# Nanobody candidates against a Bacillota histidine kinase

The target is a histidine kinase from Bacillota, possibly one domain of the full protein.

Target sequence: MDSIKLTLPTKPEYVSLARLTIASVANNMGFSIGDVEDLKVAVSEACTNALNHSKNTDTTYDLTYVVENNKLVFTVTDRGIGFEPETVAKPDLNGQQLGGFGLFIIKSLMDRVEIVSERGSGTSITMIKNLSTTHEI

Starting nanobody (VHH), with both chains numbered sequentially: QVQLVESGGALVQPGGSLRLSCAASGFTSPILLARWYRQAPGKEREWVAGMLLYRGSTSYEDSVKGRFTISRDDARNTVYLQMNSLKPEDTAVYYCNVISEGKYWGQGTQVTVSS

Every structure and every outcome on this page was computed, not measured, so experiments could show something different.

## CDR2 near E45, and the CDR1–CDR3 core

The first candidate carried two neighbouring CDR2 mutations, Y54L and R55S. In the starting design, which served as the reference, Y54 hydrogen-bonded to the target's E45 and lay against its F101 and I105, while R55 formed a salt bridge with the same E45. The modelled interface deteriorated, and the reference stayed as it was. The model gave no trustworthy placement for the new side chains, so there were no new contacts to compare. A likely reason is that leucine cannot hydrogen-bond through its side chain and serine carries no charge, which would leave the acidic E45 without either partner. The two mutations were not tested apart.

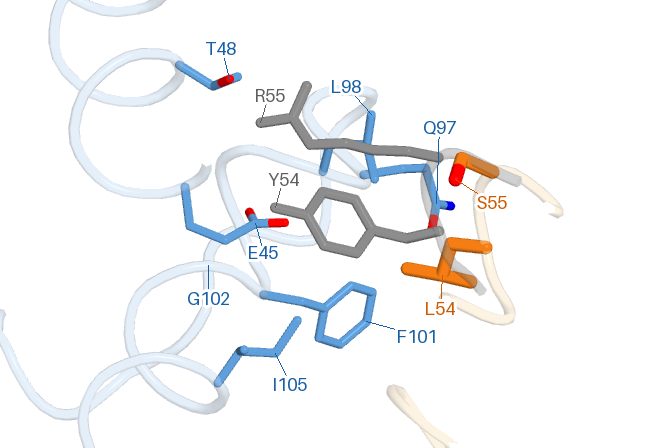
Close-up of Y54L and R55S, with the old side chains in gray, the new ones in orange and the target's residues, including E45, F101 and I105, in blue. Each close-up shows one of several predicted models, with close polar atoms joined by dashes; the text follows the consensus of the predictions, so the two can differ.

The next candidate paired R35L in CDR1 with I99P in CDR3. R35 had formed a salt bridge with the target's D38, and I99 had rested on its L109. The modelled interface deteriorated sharply, and the reference was kept. Again the predicted pose was too uncertain to read contacts from. Leucine cannot pair with an acid, and proline restricts the backbone, so either change could have done harm; the pair does not show which.

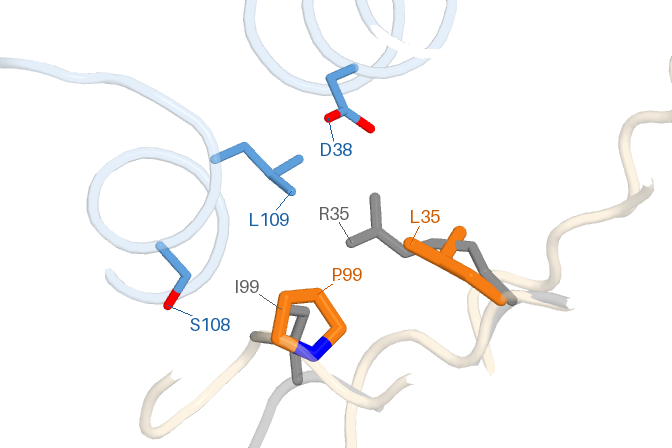
Close-up of R35L and I99P, with the variant laid onto the earlier design's pose, beside the target's D38, S108 and L109.

## The CDR3 loop near F104

S100F replaced a small polar CDR3 residue that only grazed the target's F104. The modelled interface was essentially unchanged, so the reference stayed. F100 also did no more than graze F104. The larger aromatic ring apparently found no new surface to cover.

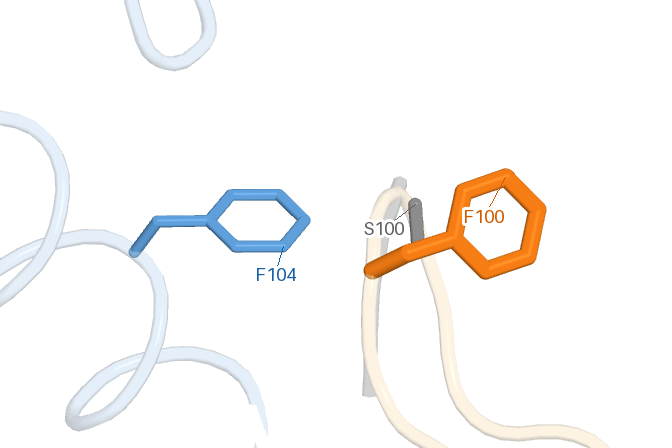
Close-up of S100F beside the target's F104.

E101D changed the next CDR3 residue, shortening an acidic side chain that lay at the edge of the target's F104. The modelled interface improved, and E101D was carried forward in the reference. D101 touched F104 as lightly as E101 had. The visible gain was nearby, where the side chain of the binder's K103 now hydrogen-bonded to the backbone of the target's S108. That new bond may account for the improvement, which would make the effect of E101D an indirect one.

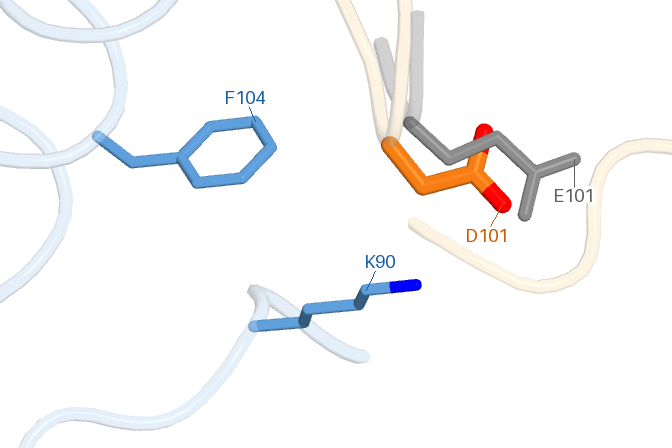
Close-up of E101D beside the target's K90 and F104.

S29L in CDR1 was then combined with I99V in CDR3. S29 had made no lasting contact with the target, while I99 rested on its S108. The modelled interface deteriorated, and neither mutation was kept. L29 did reach the target's F104, but V99 only skimmed I105, S108 and L109, and the binder's K103 came close to the target's K129, a pairing of like charges. Valine is smaller than isoleucine and may have filled the space less well, though the two mutations cannot be judged separately.

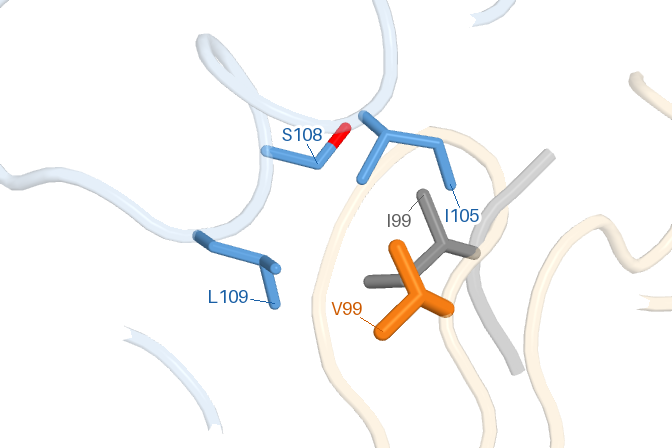
Close-up of I99V beside the target's I105, S108 and L109.

## The middle of CDR2

Y54R and S59Y were made together in CDR2. In the reference, Y54 hydrogen-bonded to the target's E45 and to the backbone of its G102, and packed against F101; S59 only brushed E37. The modelled interface deteriorated, and the reference was unchanged. The binder settled in a different pose, in which R54 formed a salt bridge with the target's E37 and lay along G34, while Y59 covered F101, F104, I105 and S108 and hydrogen-bonded to S108. These contacts look favorable on paper, so they do not explain the result.

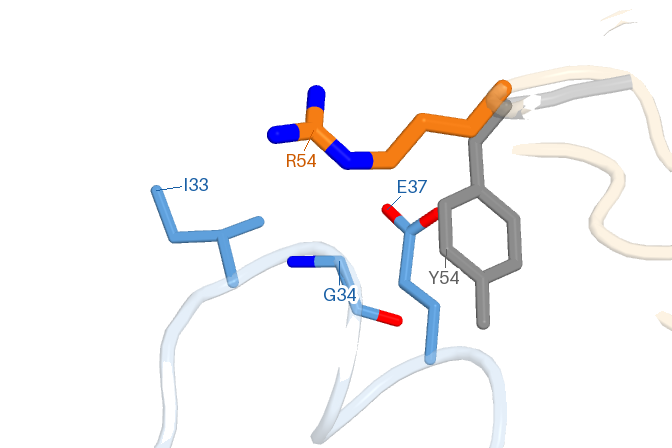
Close-up of Y54R, with the old binder laid onto the new pose, beside the target's I33, G34 and E37.

S57T added one methyl group to a CDR2 residue that had no lasting contact with the target. The modelled interface improved, and S57T joined E101D in the reference. T57 still did not touch the target. The only gain recorded was that the binder's E61, in the framework, now rested against the target's I33. That is a thin basis for an explanation, so the cause remains open.

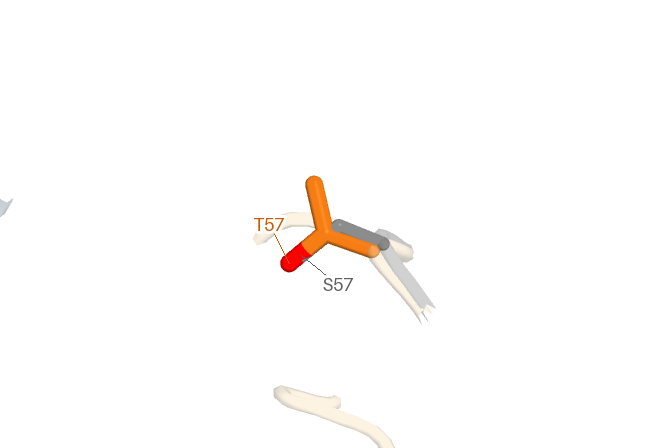
Close-up of S57T, with no target residue close enough to be drawn.

Y54D put an acid where Y54 hydrogen-bonded to the target's E45 and packed against E45, F101 and I105. The modelled interface deteriorated, and the tyrosine stayed. D54 kept no lasting contact, and the binder's S59 lost its hydrogen bond to the target's E37. Aspartate lacks the aromatic ring and would bring a negative charge towards the negative E45, which probably explains the loss.

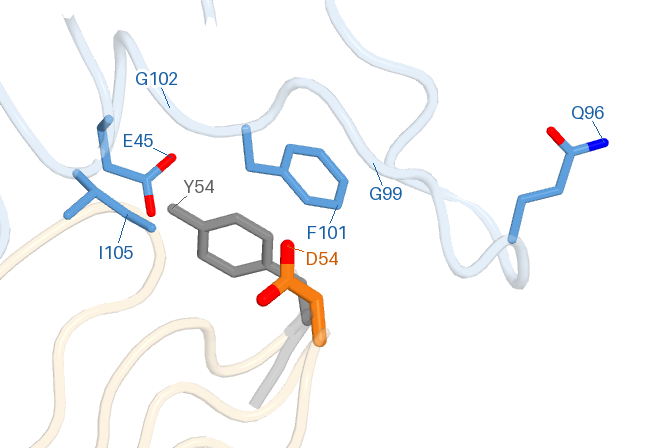
Close-up of Y54D beside target residues including E45, F101, G102 and I105.

## L32 in the greasy patch

L32I tested a CDR1 side chain that lay among the target's P91, F101, F104 and I105. The modelled interface deteriorated, so L32 remained. I32 held on to F104 and I105 only. The binder's L33 gained I105, but Y54 no longer packed against E45 or I105, and I99 came away from L109. Isoleucine is as greasy as leucine and the same size, so the difference probably lies in its shape.

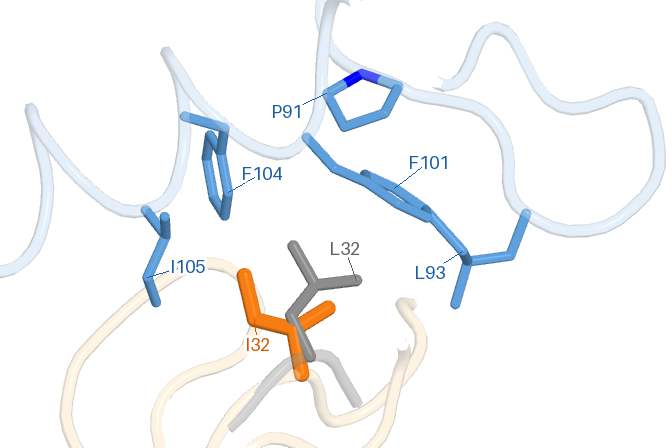
Close-up of L32I beside the target's P91, L93, F101, F104 and I105.

L32F placed an aromatic ring at the same position, where the leucine touched P91, F101, F104 and I105. The modelled interface deteriorated sharply, and the reference was kept. No reliable pose emerged, so the new contacts are unknown. The larger ring may simply not have fitted the space that leucine filled.

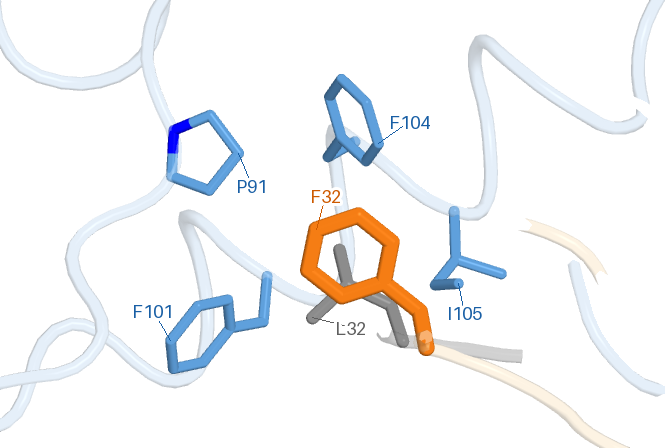
Close-up of L32F beside the target's P91, F101, F104 and I105.

## The CDR1 edge along L93 to G95

P30R and L33M were made together in CDR1. P30 had rested on the target's L93, and L33 on its L109. The modelled interface improved, and both mutations entered the reference alongside E101D and S57T. R30 packed against L93 and F101, its side chain hydrogen-bonded to the backbone of G95, and its own backbone hydrogen-bonded to N94. M33 kept the contact with L109, and the binder's E44 now lay against the target's H135. Most of the new contacts belonged to R30, whose side chain can hydrogen-bond where proline's cannot, but L33M was not tested alone and may have contributed.

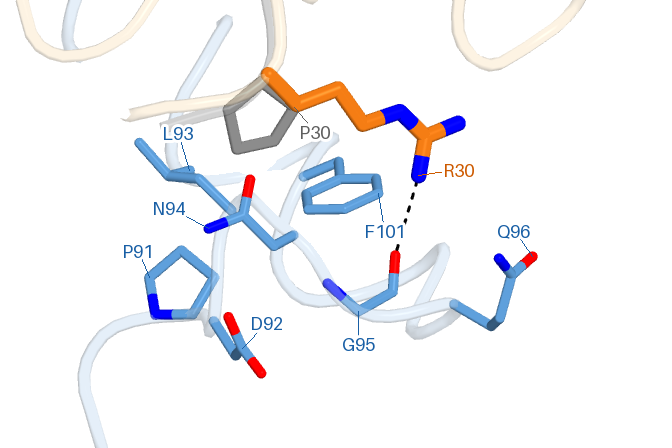
Close-up of P30R beside target residues including L93, N94, G95 and F101.

## The core revisited: I99, L32 and Y54

I99M exchanged a branched CDR3 side chain for a longer, more flexible one. I99 had packed against the target's I105, S108 and L109. The modelled interface deteriorated, and I99 was retained. M99 touched the same three residues, but contacts were lost elsewhere: the binder's R30 with L93, E44 with H135, and W105 with I137. Methionine's flexibility may have held the surroundings less firmly, although its own contacts do not show this.

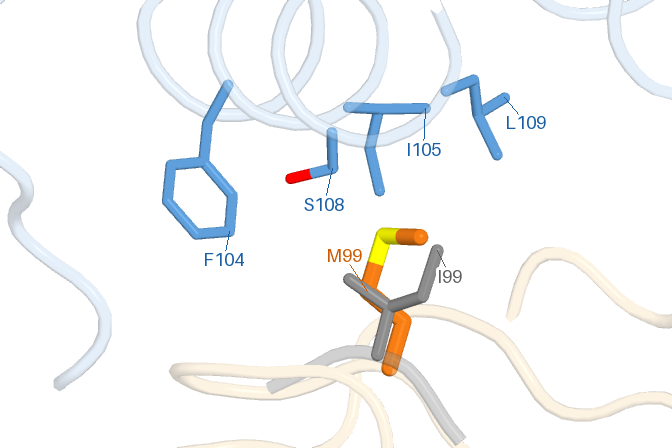
Close-up of I99M beside the target's F104, I105, S108 and L109.

L32A cut back the CDR1 side chain that packed against the target's F101, F104 and I105. The modelled interface deteriorated, leaving the reference in place. A32 reached only F101. The binder's I99 gained F104, but R30 lost its packing on F101. Alanine is probably too small to fill the space leucine occupied.

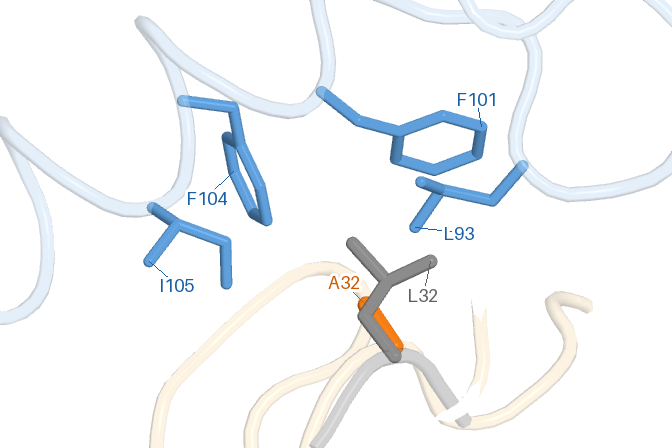
Close-up of L32A beside the target's L93, F101, F104 and I105.

L32V was next combined with Y54I. L32 had touched F101, F104 and I105, while Y54 hydrogen-bonded to E45 and packed against E45, F101 and I105. The modelled interface deteriorated sharply, and both original residues stayed. V32 kept all three of its neighbours, but I54 kept only F101. The binder's L52 exchanged V41 for I105, R30 lost its backbone hydrogen bond to N94, and E44 left H135. Isoleucine's side chain cannot hydrogen-bond to E45, which may be part of the cause, though the pair leaves the share of each mutation unsettled.

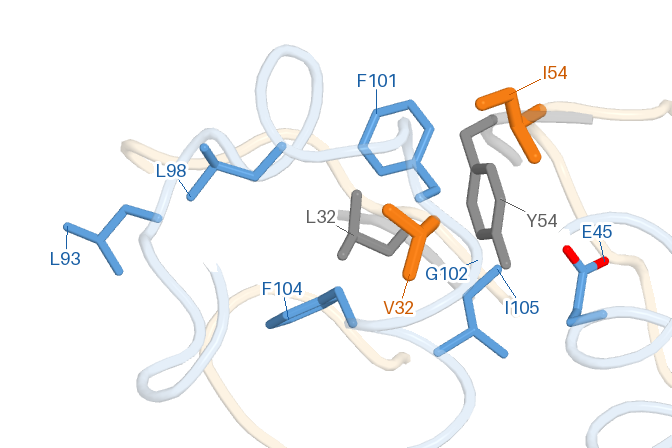
Close-up of L32V and Y54I beside target residues including E45, F101, F104 and I105.

## The start of CDR1, and K103

S29M enlarged a CDR1 residue that now rested on the target's L93. The modelled interface held steady, and the reference was not changed. M29 packed against P91 and F104 instead, while the neighbouring R30 lost its contacts with L93, N94 and G95. The greasy contacts gained may roughly have offset the polar ones lost.

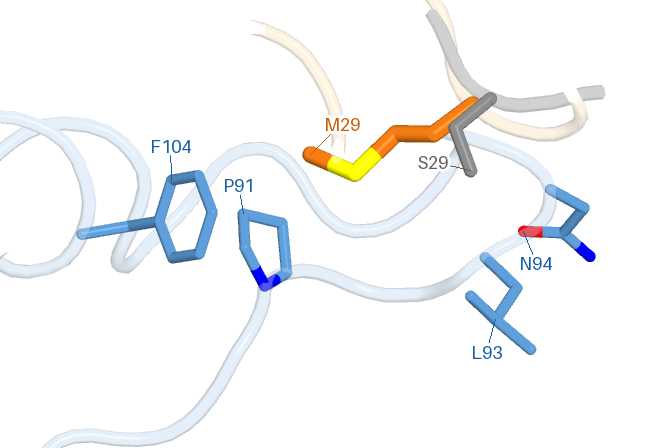
Close-up of S29M beside the target's P91, L93, N94 and F104.

R30P was paired with K103D in CDR3. R30 had packed against L93 and F101 and hydrogen-bonded to N94 and G95. K103 had formed a salt bridge with the target's E136 and a hydrogen bond to the backbone of S108. The modelled interface deteriorated sharply, and the reference kept both residues. The pose shifted: P30 had no lasting contact, and D103 merely grazed T48. The binder's S29, E44 and I99 also lost their contacts with L93, H135 and L109. Reversing the charge at position 103 removed a partner for the acidic E136, a plausible cause, but the loss of R30 could matter as much.

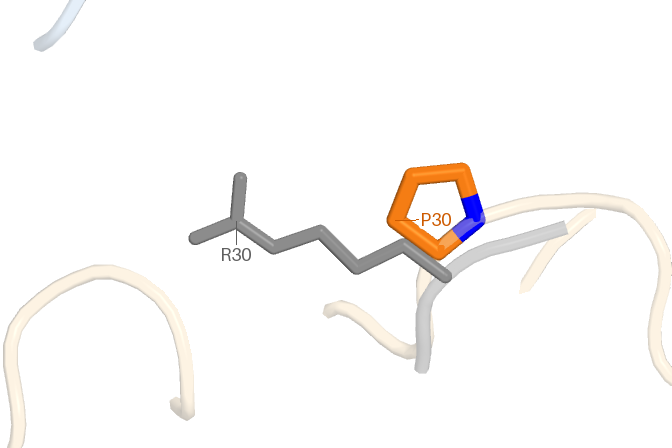
Close-up of R30P, with the old binder laid onto the new pose and no target residue close enough to be drawn.

T28N changed a CDR1 residue whose backbone hydrogen-bonded to the target's N94. The modelled interface stayed level, and T28 was kept. N28 made the same backbone bond, the side chain of R30 gained a hydrogen bond to the backbone of L93, and E44 lost its contact with H135. Because the bond at position 28 comes from the backbone, it is unsurprising that the side chain made little difference.

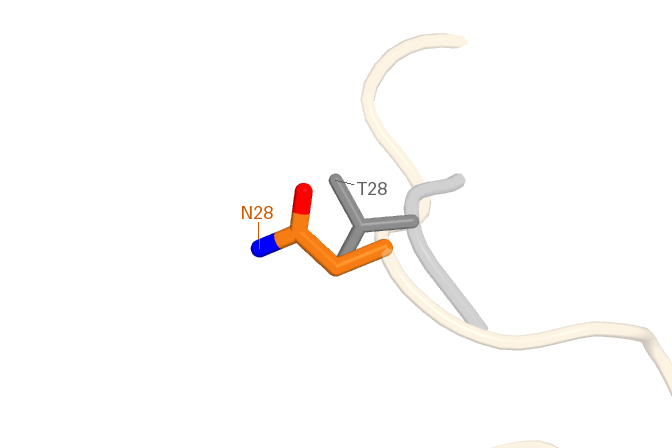
Close-up of T28N, with no target residue close enough to be drawn.

## The best design

The overall best was the reference set by the P30R and L33M candidate, which also carried S57T and E101D. Its modelled interface was far better than that of the starting design.

Best design: QVQLVESGGALVQPGGSLRLSCAASGFTSRILMARWYRQAPGKEREWVAGMLLYRGTTSYEDSVKGRFTISRDDARNTVYLQMNSLKPEDTAVYYCNVISDGKYWGQGTQVTVSS

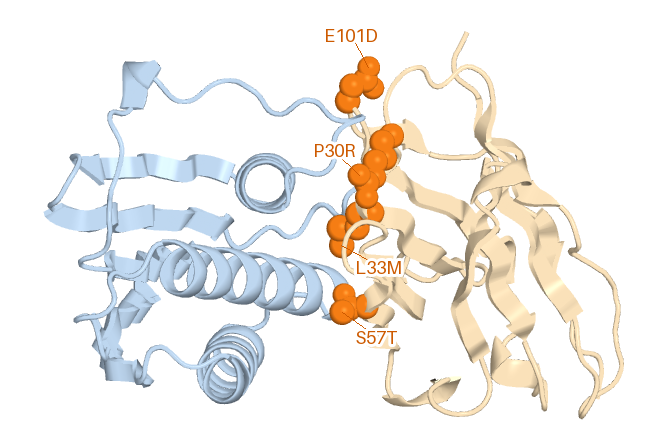
The whole final complex, with the target in pale blue, the binder in pale orange and the side chains that differ from the start as orange spheres.

## What this target wants from a binder

The predictions favor a well-fitted greasy centre surrounded by polar and charged partners. At position 32 they favor leucine against the target's F101, F104 and I105: isoleucine, phenylalanine and alanine each did worse alone, and valine did worse alongside Y54I. At position 99 they favor isoleucine against I105, S108 and L109. Methionine did worse alone; valine and proline did worse in pairs, so their own effects are less certain.

Position 54 calls for a side chain that is both aromatic and able to hydrogen-bond, as tyrosine does with E45, F101 and I105. Aspartate failed to match it alone, and leucine, arginine and isoleucine failed in combinations. The arginine case also warns that a new salt bridge does not guarantee a better predicted interface.

The target's acidic residues appear to suit positive partners: R35 facing D38 and E136, R55 facing E45, and K103 facing E136. Removing these charges coincided with worse predictions, but always together with another mutation. Position 30 seems to suit a long side chain that can both pack and hydrogen-bond along L93 to G95, though arginine arrived with L33M and was removed with K103D.

Positions 28 and 100 tolerated the single changes tried, as position 29 did methionine. S57T and E101D improved the predictions with little or no direct contact of their own, so residues beside the interface also deserve testing. The main things to avoid are a poorly shaped side chain at 32, an acid at 54, and probably the loss of positive charge opposite the target's acids.